Student: The target is a pertactin-like passenger domain-containing protein from Escherichia coli: GVLHFLYNSSANYSGTLYGTGSLNLDGGKLTLSGNFSQDSGIFIQNHGTMIMDNLRAMANVTIEPDATLRLENGSLLAGRITGDGKKGGNLIVADSVWKLSGDSTINSLDMSNGTVDFHSIQSPQFKTKLEGVTLNIGQLSGNGTFLMNTDIASYTGDKLNITGNANGNFVLNIKNTGQEPVSPGNPLPVVYTGGGDAEFTVNGVKVDAGVREY

The starting nanobody, numbered sequentially along its chain, is: QVKLEESGGGLVQAGGSLRLSCAASERKFIFYLSAWFRQAPGAEREFVAVISSIDGKTYYADSVKGRFTISRDNAKVTVYLQMNNLKREDTAVYFCAVKDYLDDDDLIKNVDYWGQGTQVTVSS

Folding the sequences together gives this model.
Amino acid sequence: GVLHFLYNSSANYSGTLYGTGSLNLDGGKLTLSGNFSQDSGIFIQNHGTMIMDNLRAMANVTIEPDATLRLENGSLLAGRITGDGKKGGNLIVADSVWKLSGDSTINSLDMSNGTVDFHSIQSPQFKTKLEGVTLNIGQLSGNGTFLMNTDIASYTGDKLNITGNANGNFVLNIKNTGQEPVSPGNPLPVVYTGGGDAEFTVNGVKVDAGVREY
Amino acid sequence: QVKLEESGGGLVQAGGSLRLSCAASERKFIFYLSAWFRQAPGAEREFVAVISSIDGKTYYADSVKGRFTISRDNAKVTVYLQMNNLKREDTAVYFCAVKDYLDDDDLIKNVDYWGQGTQVTVSS
């Protein structure tokens, strides 16, 4: 089924919401706490604001432009976030974790001690090949951590593309899950930014804003 | 309390098929990676198959690829292992295992819950 919230005001729900359908927020403000999973995901539209407040969620999310998803107070979201064929909406990650399950596109990302974890099943017992995940962001601001994986020898891995400005302080922890190249080769681009004054610390080394490679 | 309950084991002739089931006691396990491991007498427990809770991706040990299929039913909170074209070397106790998908740890090192195991014996 479909859970519709059609509000020009706010509502709160605390508890467990599991299902095989979707949750559609059409305007207004909805705060969820507890546990959440919908197989068809979450849709935030018509300037709606969804707040995940200490929520454990497994869902893909579609955010229209000018709509907002906020993760706060230790929330965990596992899923991809897209803009339904558009540039996407606005994401805020505050003291929370977003585990990407696939390529994602958002208009703006603001972080306040947030973590974006490019989740990838990488384990010797599985022998899985790294399937890089690309996150496209219009604007990046705040402070937080990106956990990323790469296979330098095969030139594959997670990518963080910021088409506009990045401002603030960010930590990138990049793990090489493959073999090191035998010789120096072309750099593998893992972060791109169109501008801004952000300071990136990549595996413990501070760098200026702009394109950084592993 | 029993967290994971396996069923479907038994005696089967080589070339035959069995379907194992692992029913979870709590709905929170829909957030978990679900896997099957097996242990032959005198051997270490080894990975068989895993299914991801969020994207449904599956991964198999090379020794069972093409013959075994892992699947899940979220409504029943149950994971299945369809075992086809069974061989004598598939004889083992099969264990259901789950690990919180939102945890960063290696599945082998830090399984959260194990089932009690179900015996599969392949004769001839």

Tutor: Every structure and binding effect here is computed rather than measured.

Student: The first design combines V50W and I108N. The binder's V50, in CDR2, rests against target F126, and I108, in CDR3, against target Q125. Does it retain, exceed or fall short of the starting design's predicted binding?

Tutor: It falls short, and no reliable binding pose emerges. Tryptophan may crowd F126, or asparagine may give up useful nonpolar contact, but the two effects can't be separated. The starting sequence remains our working design.

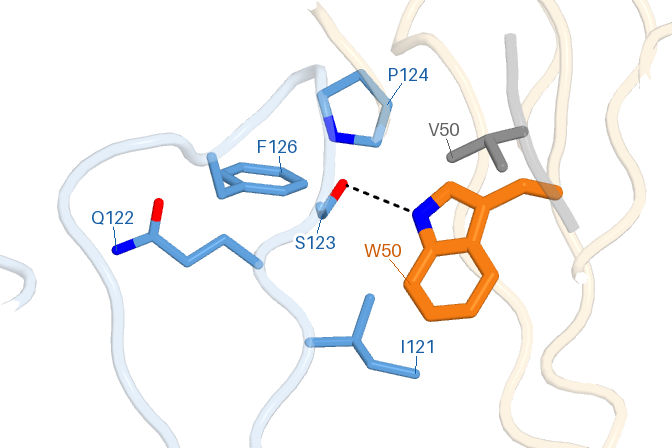
V50W near target I121, P124 and F126, with the old side chain in gray, the new one in orange and target residues in blue. Dashes in these pictures mark polar contacts in a single prediction; only those that persist from model to model count as bonds in the text.

Student: Next are I30L and I54R. I30, in CDR1, touches target Y18, while I54, in CDR2, lies against target M58, A78 and S101. Improvement or regression?

Tutor: A predicted regression, with no trustworthy placement on the target. A long, charged arginine may suit that largely nonpolar patch poorly, though leucine's different branching could also matter.

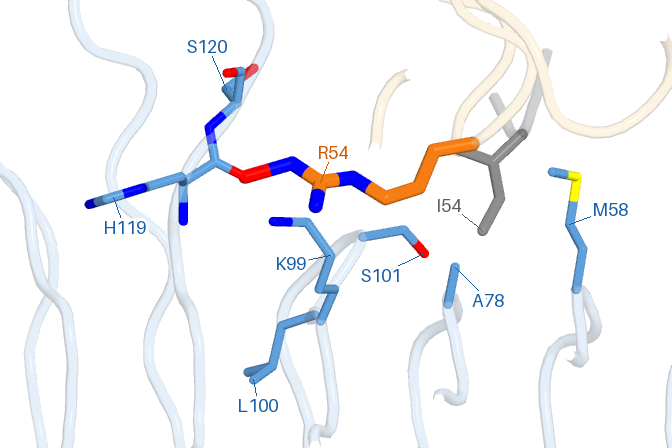
I54R with target M58, A78, K99 and S101.

Student: D104, in CDR3, sits near the target's D117, another negative charge. Does D104E enhance binding?

Tutor: No, predicted binding is essentially unaltered, so we keep aspartate. The glutamate makes no steady target contact. It seems to avoid the close approach to D117, but keeps the charge and finds no partner.

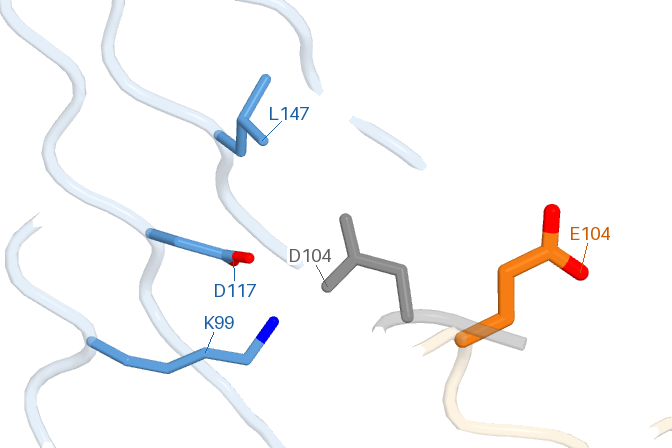
D104E beside target K99 and D117.

Student: R27, in CDR1, leans on target Y18. Does R27M make the binder less effective?

Tutor: Yes, it is predicted to be less effective, and its pose becomes uncertain. Methionine keeps a long chain but lacks arginine's flat, positive tip, which may pair well with the tyrosine ring.

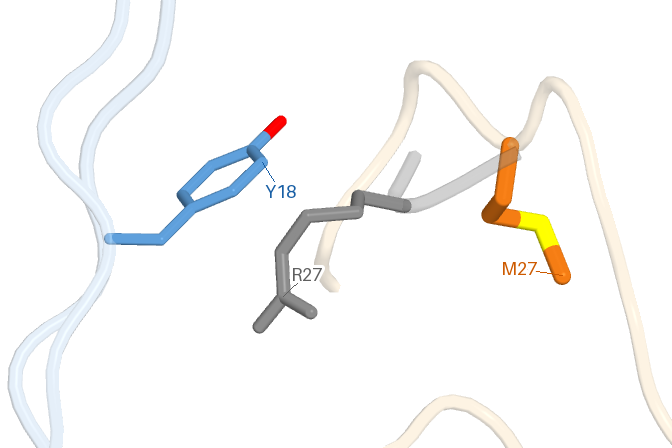
R27M by target Y18, with the variant laid onto the earlier design's pose.

Student: Now take I30Q, S53I and L107Y. I30 contacts target Y18, S53 in CDR2 contacts M58, and L107 in CDR3 contacts F126. Do these tend to improve or spoil binding?

Tutor: They tend to spoil it in the predictions, which settle on no dependable pose. One nonpolar contact turns polar and two side chains grow, so a polarity mismatch or crowding could be responsible.

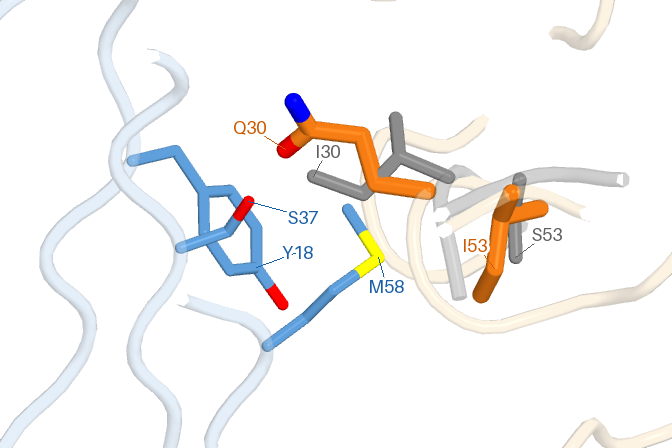
I30Q and S53I near target Y18, S37 and M58.

Student: Say we introduce V50R and I54Q, where valine meets target F126 and isoleucine meets M58, A78 and S101. Gain, loss or no real change?

Tutor: A predicted loss, again without a credible pose. Both mutations put polar groups where hydrocarbon meets the target, and burying those without partners is probably costly. Neither is tested alone.

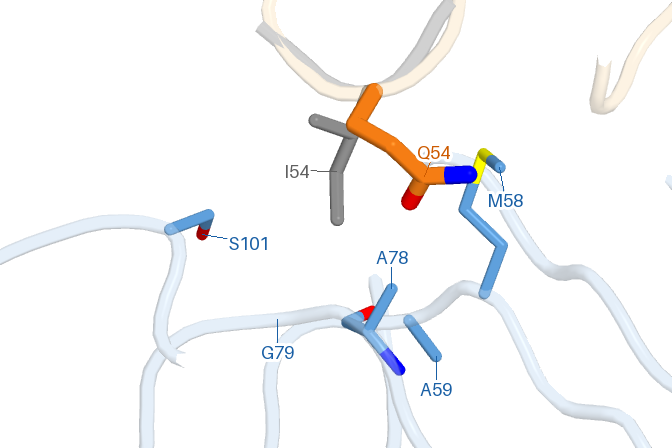
I54Q near target M58, A78 and S101, with the variant laid onto the earlier design's pose.

Student: What about F31L, Y101W and I108G? F31, in CDR1, nestles among target Y18, F36, S37, A57 and M58. Y101, in CDR3, touches A78 and H119, and I108 touches Q125. Is binding retained, exceeded or reduced?

Tutor: Predicted binding is reduced, and the complex can't be placed with confidence. Losing the well-surrounded ring at 31 is one plausible cause, but a bulkier ring at 101 or a flexible glycine at 108 could contribute.

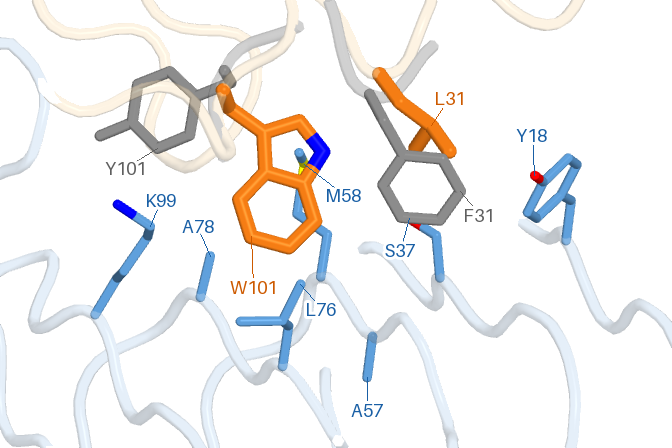
Y101W and F31L with target Y18, M58, A78 and K99.

Student: Another design carries I30V, F31Y and I108V. The original residues contact target Y18, the patch from Y18 to M58, and Q125, respectively. Is that an improvement or a regression?

Tutor: A predicted improvement, and it becomes the working design. Y31 lies against target Y18, R56 and M58, and hydrogen bonds to N35 and the backbones of F36 and R56. V30 touches Y18 and S37, while V108 meets S123. Elsewhere, the binder's I54 trades S101 for A59 and N60, and Y101's backbone bonds to H119. Tyrosine plausibly helps by keeping the ring while adding a hydroxyl, though the three mutations share the credit.

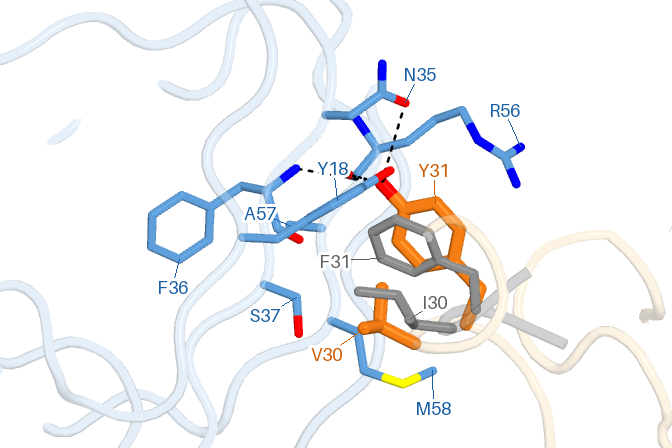
F31Y and I30V with target Y18, N35, F36, R56 and M58.

Student: Then consider Y31D with Y101F. Y31 makes those contacts and hydrogen bonds, while Y101 touches target M58 and A78 and both contacts and bonds to H119. Does the pair enhance binding?

Tutor: No, it reduces predicted binding. D31 only grazes M58, and F101 shifts to R56 and L76. The binder's Y32 picks up H119, but I54 loses several neighbors. Aspartate is probably too short and polar to replace the ring, and the missing hydroxyl at 101 may also count.

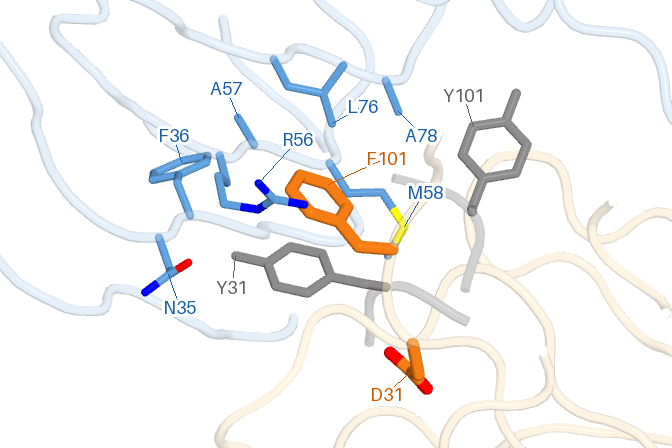
Y101F and Y31D near target R56, M58, L76 and A78.

Student: V30 touches target Y18 and S37, whereas N110, in CDR3, has no steady contact. Do V30M and N110D make the binder less effective?

Tutor: No, it is predicted to be about equally effective, and neither is kept. The pose shifts: M30 reaches target R56, A57 and M58, and Y32 meets H119, but Y31 loses Y18 and its bonds to the target backbone. D110 still has no partner. The gains and losses appear to cancel.

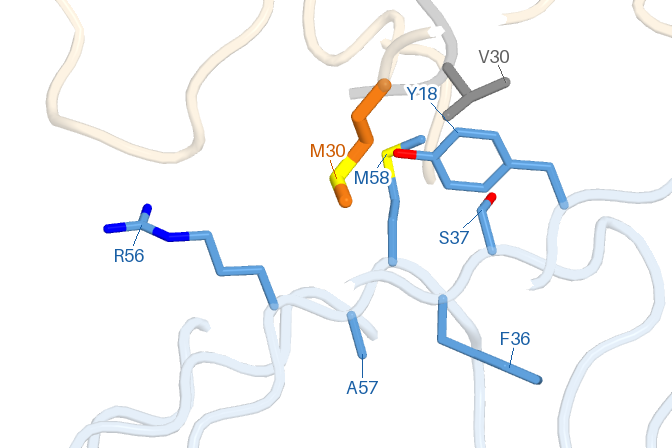
V30M among target Y18, R56, A57 and M58.

Student: L102, in CDR3, sits against target R56, M58 and A78. Would L102W tend to improve or spoil binding?

Tutor: It improves predicted binding by a large margin and joins the working design. W102 keeps those neighbors and also reaches L76 and K99. The binder's Y101 gains contact with K99 while losing its backbone bond to H119. The broad indole ring probably covers this stretch of the target's strands more fully, meeting both nonpolar residues and the hydrocarbon stems of arginine and lysine.

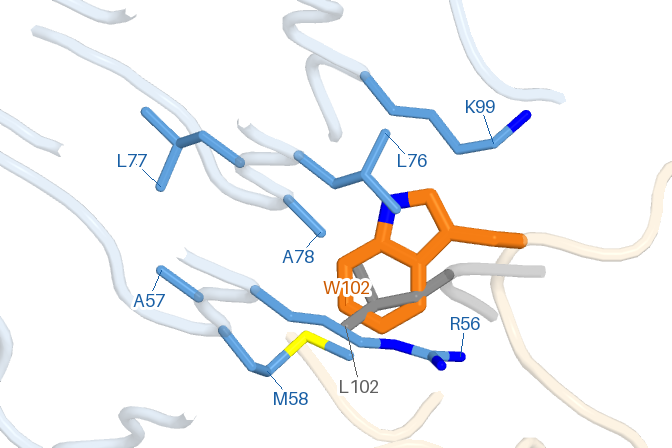
L102W with target R56, M58, L76, A78 and K99.

Student: Suppose we make D55N and D104N. D55, in CDR2, hydrogen bonds to target N60 and S101 and forms a salt bridge with R80. D104 now bridges to K99 but remains near D117. Gain, loss or no real change?

Tutor: A predicted gain, and both are carried forward. N55 bonds to the backbone of S101, and N104 bonds to both K99 and D117. I54 also regains S101, and Y101's backbone bonds to K99. Two salt bridges disappear, yet a neutral amide at 104 can partner either charge without repelling D117, which the earlier glutamate could not offer. That is a plausible explanation, but N55's share is unknown.

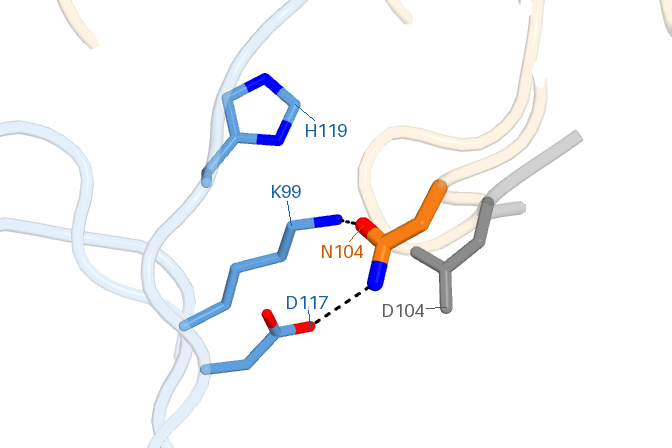
D104N beside target K99, D117 and H119.

Student: Next come Y31R and N104G. Y31 touches target Y18, R56 and M58 and bonds to the F36 and R56 backbones, while N104 bonds to K99 and D117. Does this retain, exceed or fall short of the working design's binding?

Tutor: It falls far short in the predictions, leaving no reliable pose. Arginine would bring positive charge close to target R56, and glycine has no side chain for either hydrogen bond. Both could hurt.

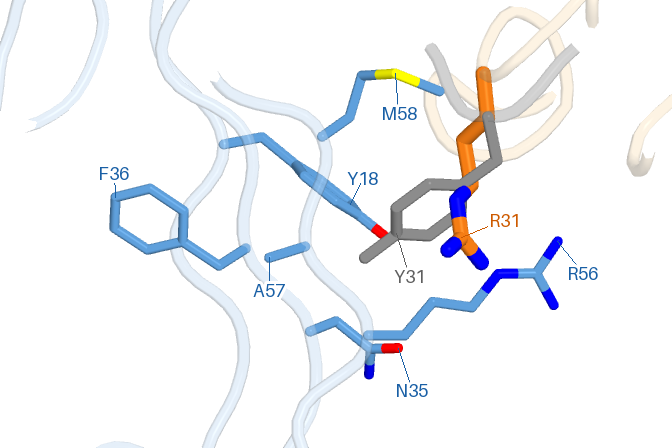
Y31R near target Y18, F36, R56 and M58, with the variant laid onto the earlier design's pose.

Student: How about S53T, I54V and W102A? S53 just brushes target M58, and I54 contacts M58, A59, N60 and S101. W102 spans R56 through M58, L76 through A78, and K99. Improvement or regression?

Tutor: A large predicted regression, with no convincing pose. Stripping away tryptophan's ring is the likeliest cause, given its benefit on its own, although the two subtler mutations aren't cleared.

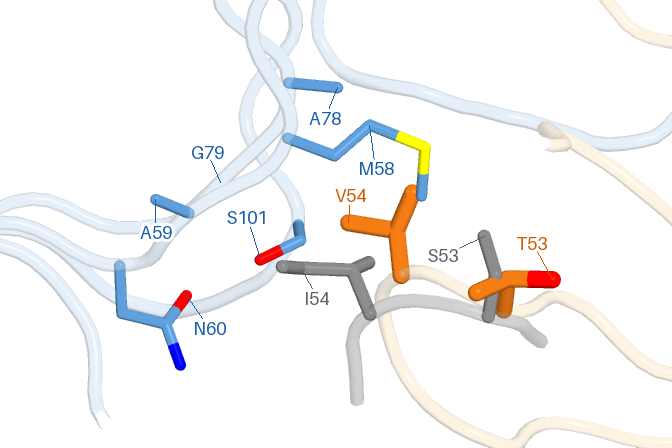
I54V and S53T near target M58, A59, N60 and S101.

Student: Take Y31V alone, replacing the ring that meets target Y18, R56 and M58 and bonds to the target backbone. Does it enhance binding?

Tutor: No, it sharply reduces predicted binding, and the pose is no longer dependable. This isolates position 31. Valine is nonpolar but has neither the reach nor the hydroxyl. Since the designs with leucine, aspartate and arginine here also lose ground, the site seems to favor an aromatic ring.

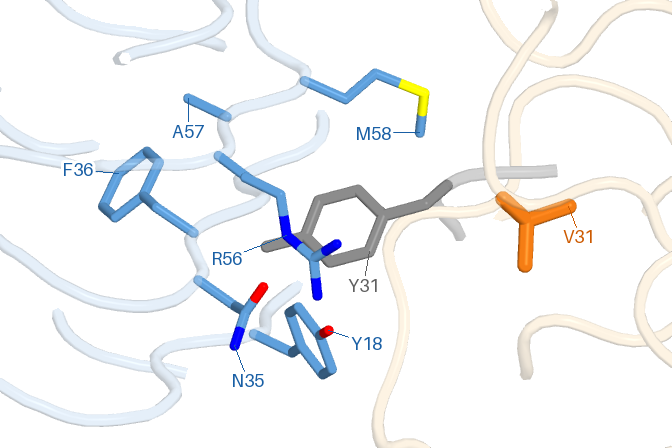
Y31V with target Y18, N35, F36, R56 and M58.

Student: K28, in CDR1, has only glancing contact with target Y18. Does K28F make the binder less effective?

Tutor: Yes, it is predicted to be less effective, so lysine stays. F28 does settle against Y18, and Y31 gains contact and a hydrogen bond with N35. Those added contacts don't explain the decline.

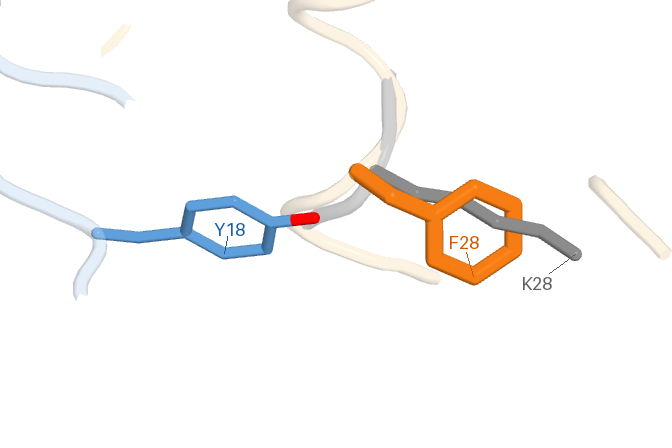
K28F next to target Y18.

Student: Which design comes out best overall?

Tutor: The working design, carrying I30V, F31Y, D55N, L102W, D104N and I108V. It has a confidently modeled interface and is predicted to bind far better than the start: QVKLEESGGGLVQAGGSLRLSCAASERKFVYYLSAWFRQAPGAEREFVAVISSINGKTYYADSVKGRFTISRDNAKVTVYLQMNNLKREDTAVYFCAVKDYWDNDDLVKNVDYWGQGTQVTVSS

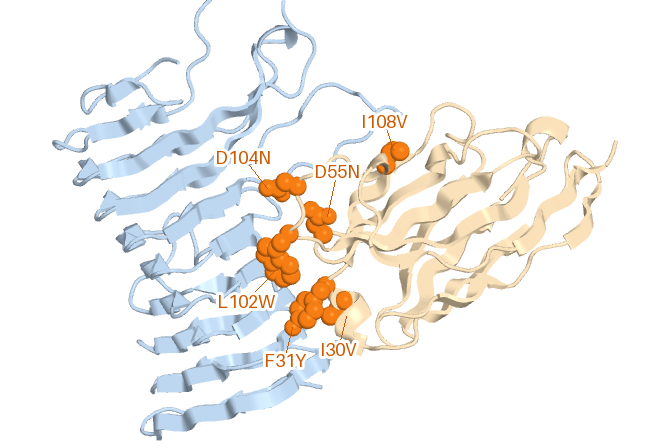
The final complex, with the target in pale blue, the binder in pale orange and side chains that differ from the start as orange spheres.

Student: So what does this target want from a binder?

Tutor: The predictions favor two aromatic anchors flanking target R56 and M58. Tyrosine at binder position 31 meets Y18 and bonds to the target backbone, while tryptophan at 102 spreads toward L76, A78 and K99. Single mutations support both, and R27 against Y18 as well.

With less certainty, they favor a neutral amide at 104 between target K99 and D117, and modest nonpolar side chains at 50 against F126 and at 54 against M58. The best model also holds Y101 against M58, A78 and K99, with salt bridges from binder D100 to target R56 and from K57 to E131.

They argue against shrinking either anchor, putting charge at 31, or placing polar groups at 50 and 54, though much of that evidence comes from combined mutations. Extra contact alone is no guarantee either, as phenylalanine at 28 shows.